Q: The starting design is a 65-residue minibinder against an NADPH-dependent FMN reductase-like domain-containing protein from Bacteroidota.

Target: MSYMNRRIKILAVSGGLRPTSTNALLVKEIQKWAPANVAISIYEGLATLPAFDDSTTISESVTEWRRQLSDADGVLICSPEYAFGVPGALKNAIEWTVKSSELVNKPLALITAASSGDKAHAAWLQIFSALSADIPAGGALLIPFIRTKFNEKGEVSDAATKEAILNTLQALIQTIDKKASEEMEQT

Starting binder: MSREEEEERELAALLRRRLQAALREPYFARFARGYDLDAMDAASIQQLFLDYYRMVQAGGLERLQ

How does it sit?

A: All structures and outcomes here are computed predictions, and none has been measured. On the binder's first helix, R18 hydrogen-bonds to the backbone of target S100 and S101 and to the S101 side chain, and leans on target V104. On its third helix, Q46, F49 and L50 lie along target residues 98 to 104, while Y52 and V56 meet target A130. Binder Y53 hydrogen-bonds to target E95, and binder R54 forms a salt bridge with target D54. This design is the first reference, meaning the best so far, on which each variant is built. Mutations are always in the binder.

Q: What do R18M, Y53N and Q57T do together?

A: R18 holds the target's serine loop at S100 and S101, Y53 rests on target E95, V98 and L131, and Q57 grazes target K91 and I127. The variant is predicted to be very harmful. It has no reliable placement, possibly because hydrogen bonds from both helices go at once.

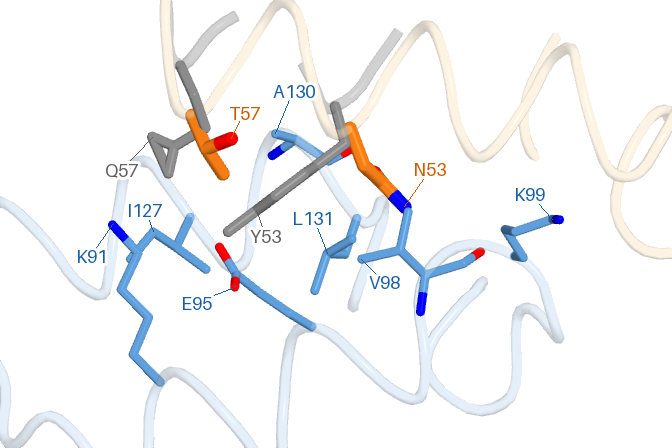
Y53N and Q57T laid onto the reference pose near target E95, V98 and L131, with old side chains gray, new ones orange and target residues blue. Here and below, any dashes link polar atoms that lie close in one sampled model; only those that persist from model to model count as bonds in the text.

Q: What about E25N with Y27D?

A: E25, in a loop, brushes target S132, while Y27, on the second helix, has no lasting target contact. This variant comes out ahead in the prediction and becomes the reference. N25 only skims target S129 and S132 and D27 stays clear, so the contacts don't explain the gain.

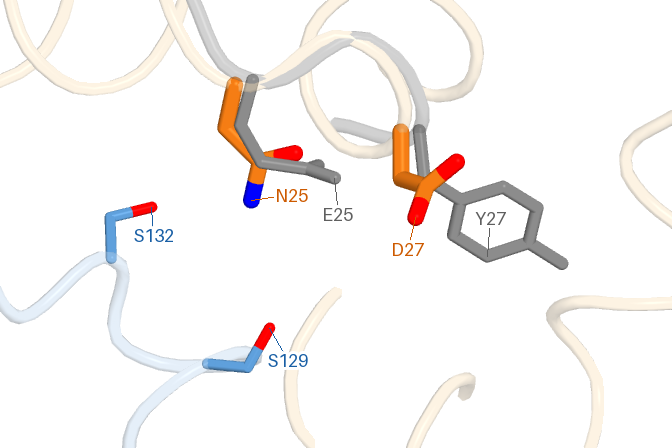
E25N and Y27D, with target S129 and S132.

Q: And Q47D with R54K?

A: On the third helix, Q47 grazes target K99 and R54 pairs with target D54. The variant is inferior by the score. D47 forms a salt bridge with target K99 and K54 keeps the existing one, but R18 trades its hydrogen bond to the target S101 side chain for target S70, and L50 leaves target V98. Those shifts may outweigh the added charge pair.

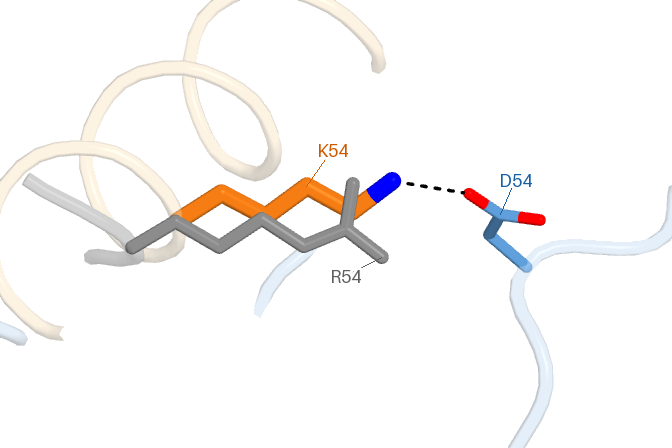
R54K beside target D54.

Q: How do L50Q and V56N fare?

A: L50 lies against target V98 and K99, and V56 against target Q126 and A130. The pair is predicted to diminish binding sharply. No dependable pose emerges, probably because polar amides are costly to bury where nonpolar side chains sat.

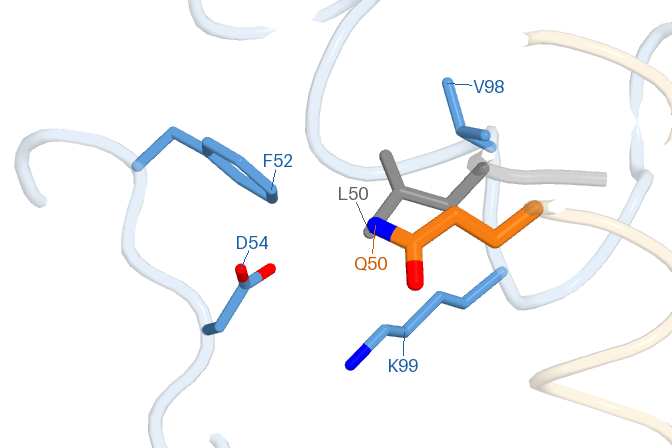
L50Q among target F52, D54, V98 and K99.

Q: What happens with Y53E and Q57W?

A: Y53 hydrogen-bonds to target E95, and Q57 lightly touches target K91 and E95. The variant comes out far behind in the prediction, with no settled pose. Glutamate may be repelled by target E95 and tryptophan may crowd the site, but their effects can't be separated.

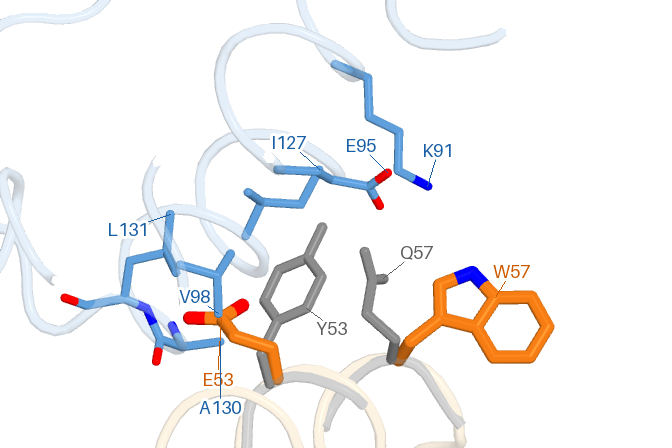
Y53E and Q57W overlaid on the reference pose near target K91, E95 and I127.

Q: And R18F with F49H?

A: R18 and F49 both rest on target S101 and V104. The mutations are predicted to be very harmful, leaving the placement uncertain. Phenylalanine cannot supply arginine's hydrogen bonds, and histidine is probably a poorer partner for valine.

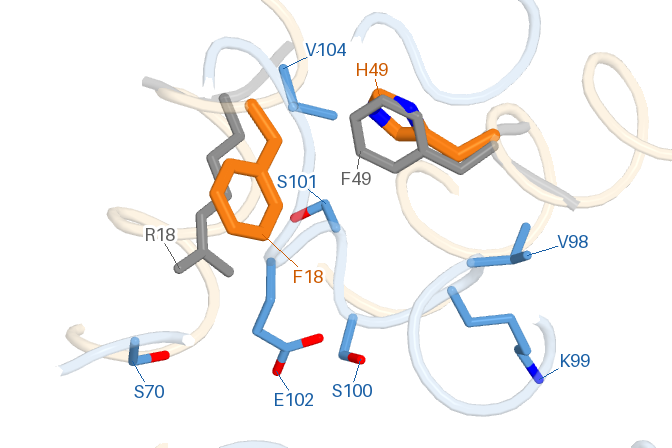
R18F and F49H overlaid on the reference pose near target S100, S101 and V104.

Q: What comes of A22V with Y53R?

A: A22, on the first helix, skims target V104 and S132, and Y53 covers target E95, V98 and L131. The variant is far inferior by the score and has no trustworthy pose. Arginine could in principle pair with target E95, so the ring's packing may matter more than charge, though V22 could also be responsible.

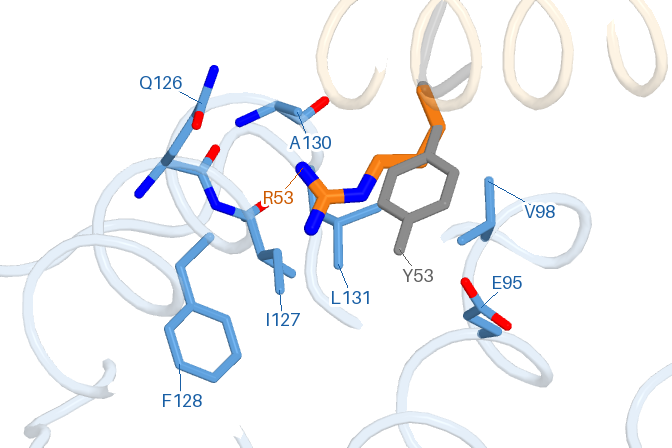
Y53R overlaid on the reference pose near target E95, V98 and L131.

Q: How about Q47R, F49L and Y52S?

A: Q47 brushes target K99, F49 sits on target S101 and V104, and Y52 on target A130. The set is predicted to diminish binding greatly. The binder finds no clear position, perhaps because losing both rings removes too much packing surface.

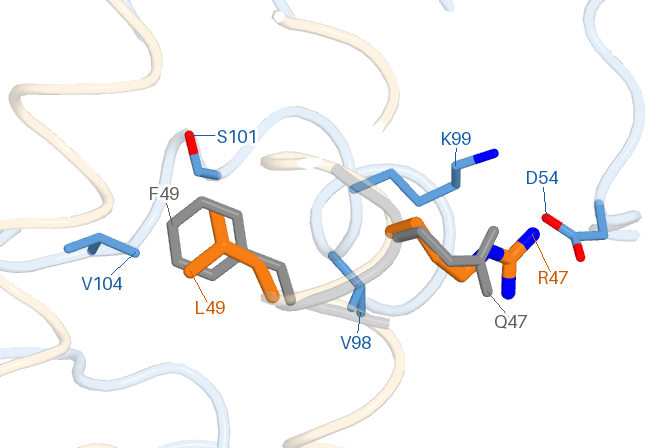
F49L and Q47R overlaid on the reference pose near target K99, S101 and V104.

Q: What do L15Y, R18Y and Y52V give?

A: L15, on the first helix, skims target K99 through S101, R18 bonds to the serine loop, and Y52 meets target A130. This variant comes out far behind in the prediction. Its pose is unresolved, but rigid tyrosines may fit poorly against the loop.

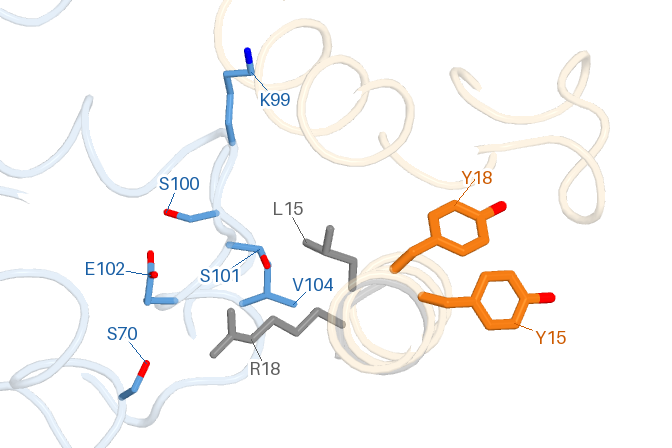
R18Y and L15Y overlaid on the reference pose near target K99, S100 and S101.

Q: And N25H, Y53L and V56S?

A: N25 grazes target S129 and S132, Y53 bonds to target E95, and V56 lies on target Q126 and A130. The combination is predicted to be very harmful and yields no reliable pose. Leucine lacks tyrosine's hydroxyl and serine offers little nonpolar surface, either of which might contribute.

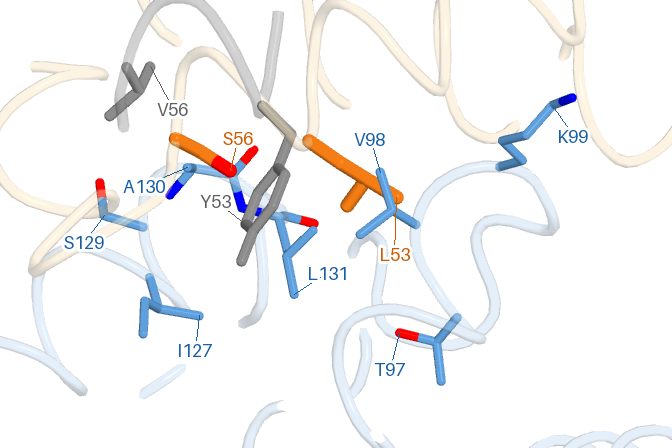
Y53L and V56S overlaid on the reference pose near target V98, A130 and L131.

Q: What about R18A with L50H?

A: R18 engages the serine loop, and L50 covers target V98 and K99. The variant is far inferior by the score, with no convincing placement. Alanine cannot reach as arginine does, and histidine probably suits leucine's site poorly.

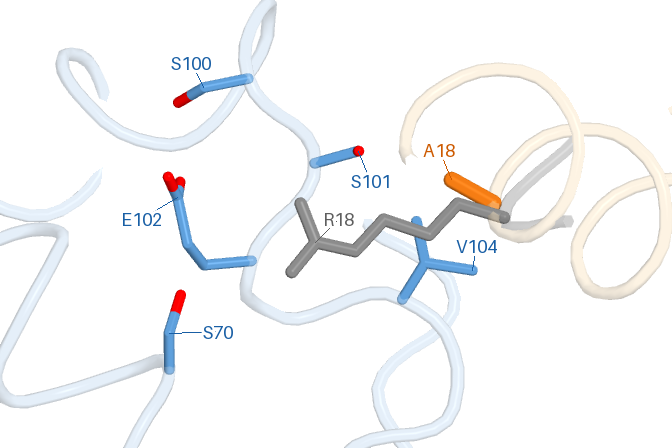
R18A overlaid on the reference pose near target S100, S101 and V104.

Q: How do R18Q and R54L compare?

A: R18 bonds to target S100 and S101, and R54 pairs with target D54. The variant comes out behind in the prediction. Q18 keeps a hydrogen bond to the backbone of target S101, while L54 loses steady contact. That surviving bond may be why the setback is milder than in the earlier variants replacing R18.

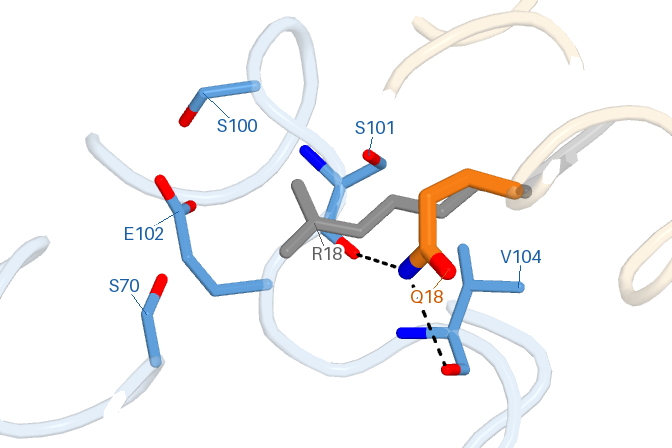
R18Q beside target S100, S101 and V104.

Q: What happens with A21L and Q57M?

A: A21, on the first helix, rests on target N105, and Q57 just reaches target K91 and E95. The pair is predicted to boost binding and joins N25 and D27 in the reference. L21 stays on target N105, and M57 settles against target Q126 and I127. Methionine's flexible, nonpolar chain plausibly suits isoleucine, though either mutation could supply the gain.

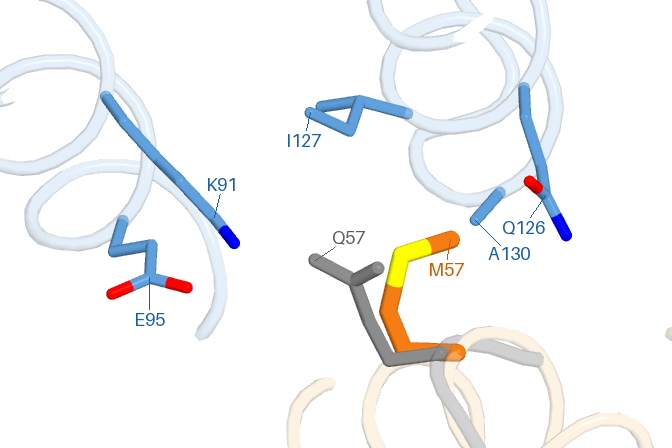
Q57M among target K91, E95, Q126 and I127.

Q: And L21M, F49M and L50I?

A: L21 touches target N105, F49 target S101 and V104, and L50 target D54, V98 and K99. The variant is predicted to be harmful. M21 keeps its partner and I50 meets target F52, V98 and K99, but M49 only brushes target V98 and S101. R18 also loses target V104 and its bond to the target S101 side chain, so the F49 ring may help organize this patch.

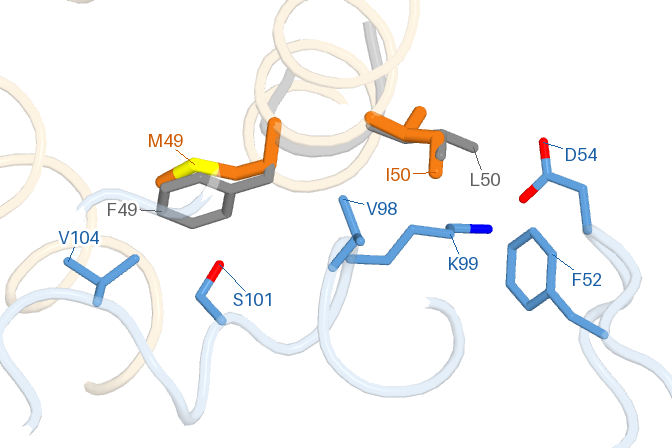
L50I and F49M near target F52, V98, K99 and S101.

Q: What of R18L with V56I?

A: In this reference, R18 hydrogen-bonds to target S70, S100 and S101, and V56 rests on target A130. The variant is predicted to diminish binding greatly. L18 still lies against target S101 and V104, and I56 meets target Q126 and A130, while M57 loses target Q126. Packing alone seems unable to replace arginine's hydrogen bonds.

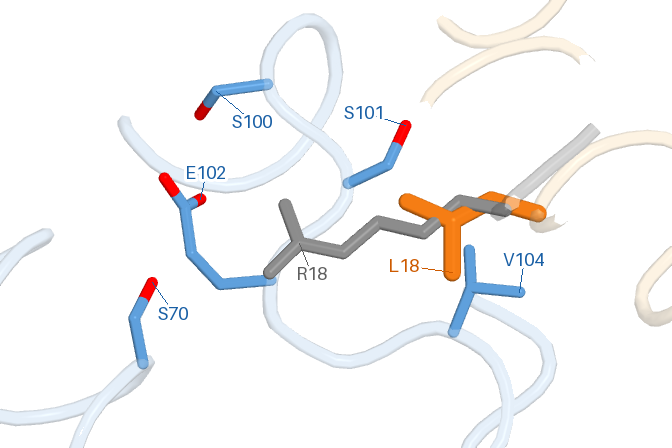
R18L near target S70, S100, S101 and V104.

Q: How do L21A and R54A fare?

A: L21 lies on target N105, and R54 pairs with target D54. The variant is inferior by the score. A21 still reaches target N105, but A54 has no stable partner, L50 leaves target D54, and R18 loosens its hold on the loop. The lost salt bridge and the smaller side chain at 21 may both contribute.

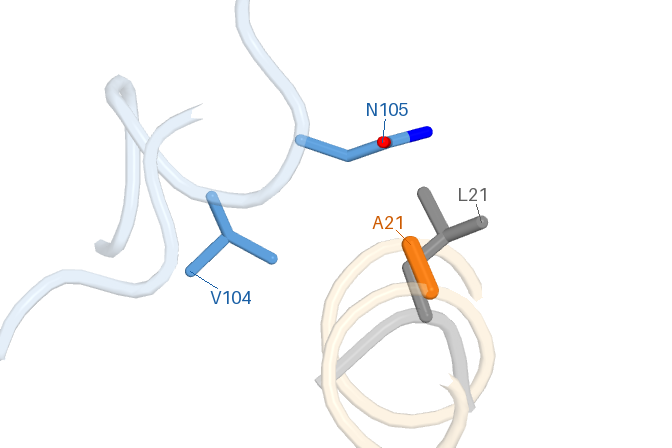
L21A beside target V104 and N105.

Q: What about L21F, L37V and E62S?

A: L21 contacts target N105, while L37 and E62 sit in loops with no lasting target contact. The set is predicted to be helpful and becomes the reference. F21 spans target N105 and S132, V37 and S62 remain clear, and V56 takes over target Q126 from M57. The ring's wider reach is a plausible cause, though no variant isolates it.

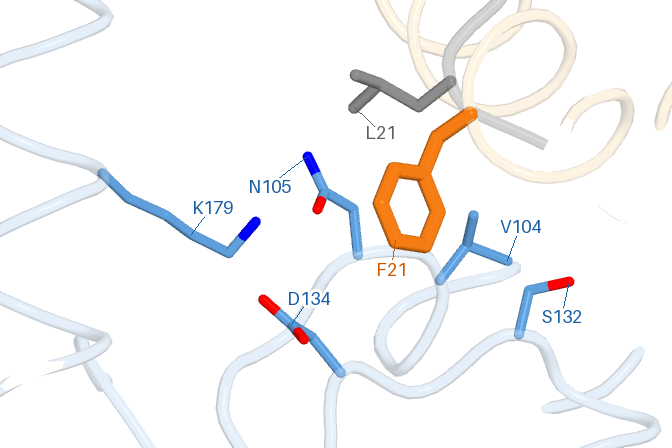
L21F near target V104, N105 and S132.

Q: And F21Q with A22S?

A: F21 covers target N105 and S132, and A22 grazes target S132. The variant comes out behind in the prediction. Q21 keeps only target N105, and S22 skims target V104 and S132. Although F49 gains target V98, the missing ring may cost more.

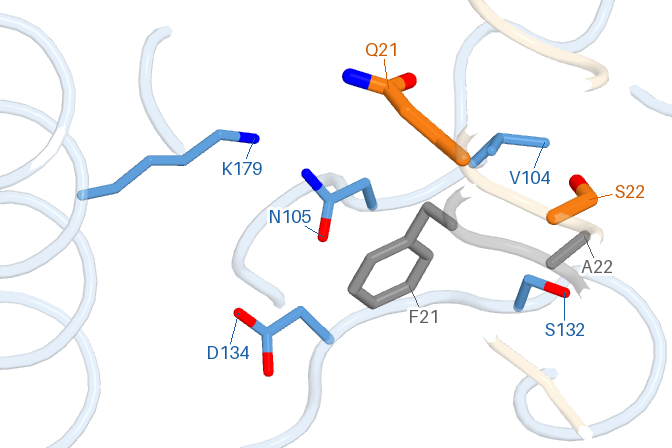
F21Q and A22S near target V104, N105 and S132.

Q: Which design is best overall?

A: It is the one carrying A21F, E25N, Y27D, L37V, Q57M and E62S. It is far superior to the start by the score, and its interface is predicted with confidence.

Final binder: MSREEEEERELAALLRRRLQFALRNPDFARFARGYDVDAMDAASIQQLFLDYYRMVMAGGLSRLQ

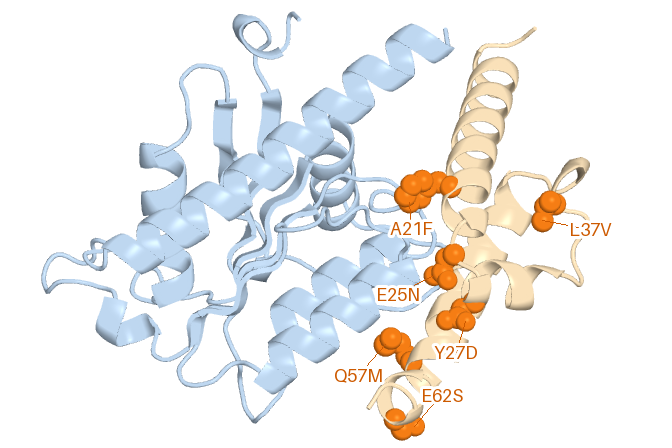
The final complex, with the target pale blue, the binder pale orange and side chains that differ from the start as orange spheres.

Q: What does this target want from a binder?

A: The predictions favor arginine at binder position 18, hydrogen-bonding to target S100 and S101, and tyrosine at 53, bonding to target E95 while covering target V98 and L131. Around these they favor rings at binder positions 49 and 52, nonpolar side chains at 50 and 56, and arginine at 54 opposite target D54. At the edges, the better designs have phenylalanine at 21, across target N105 and S132, and methionine at 57, against target I127.

Mutations always came in groups, so each preference is an inference. The predictions argue against replacing binder R18 or Y53, shrinking the third helix's packing residues or making them polar, and giving up the salt bridge to target D54.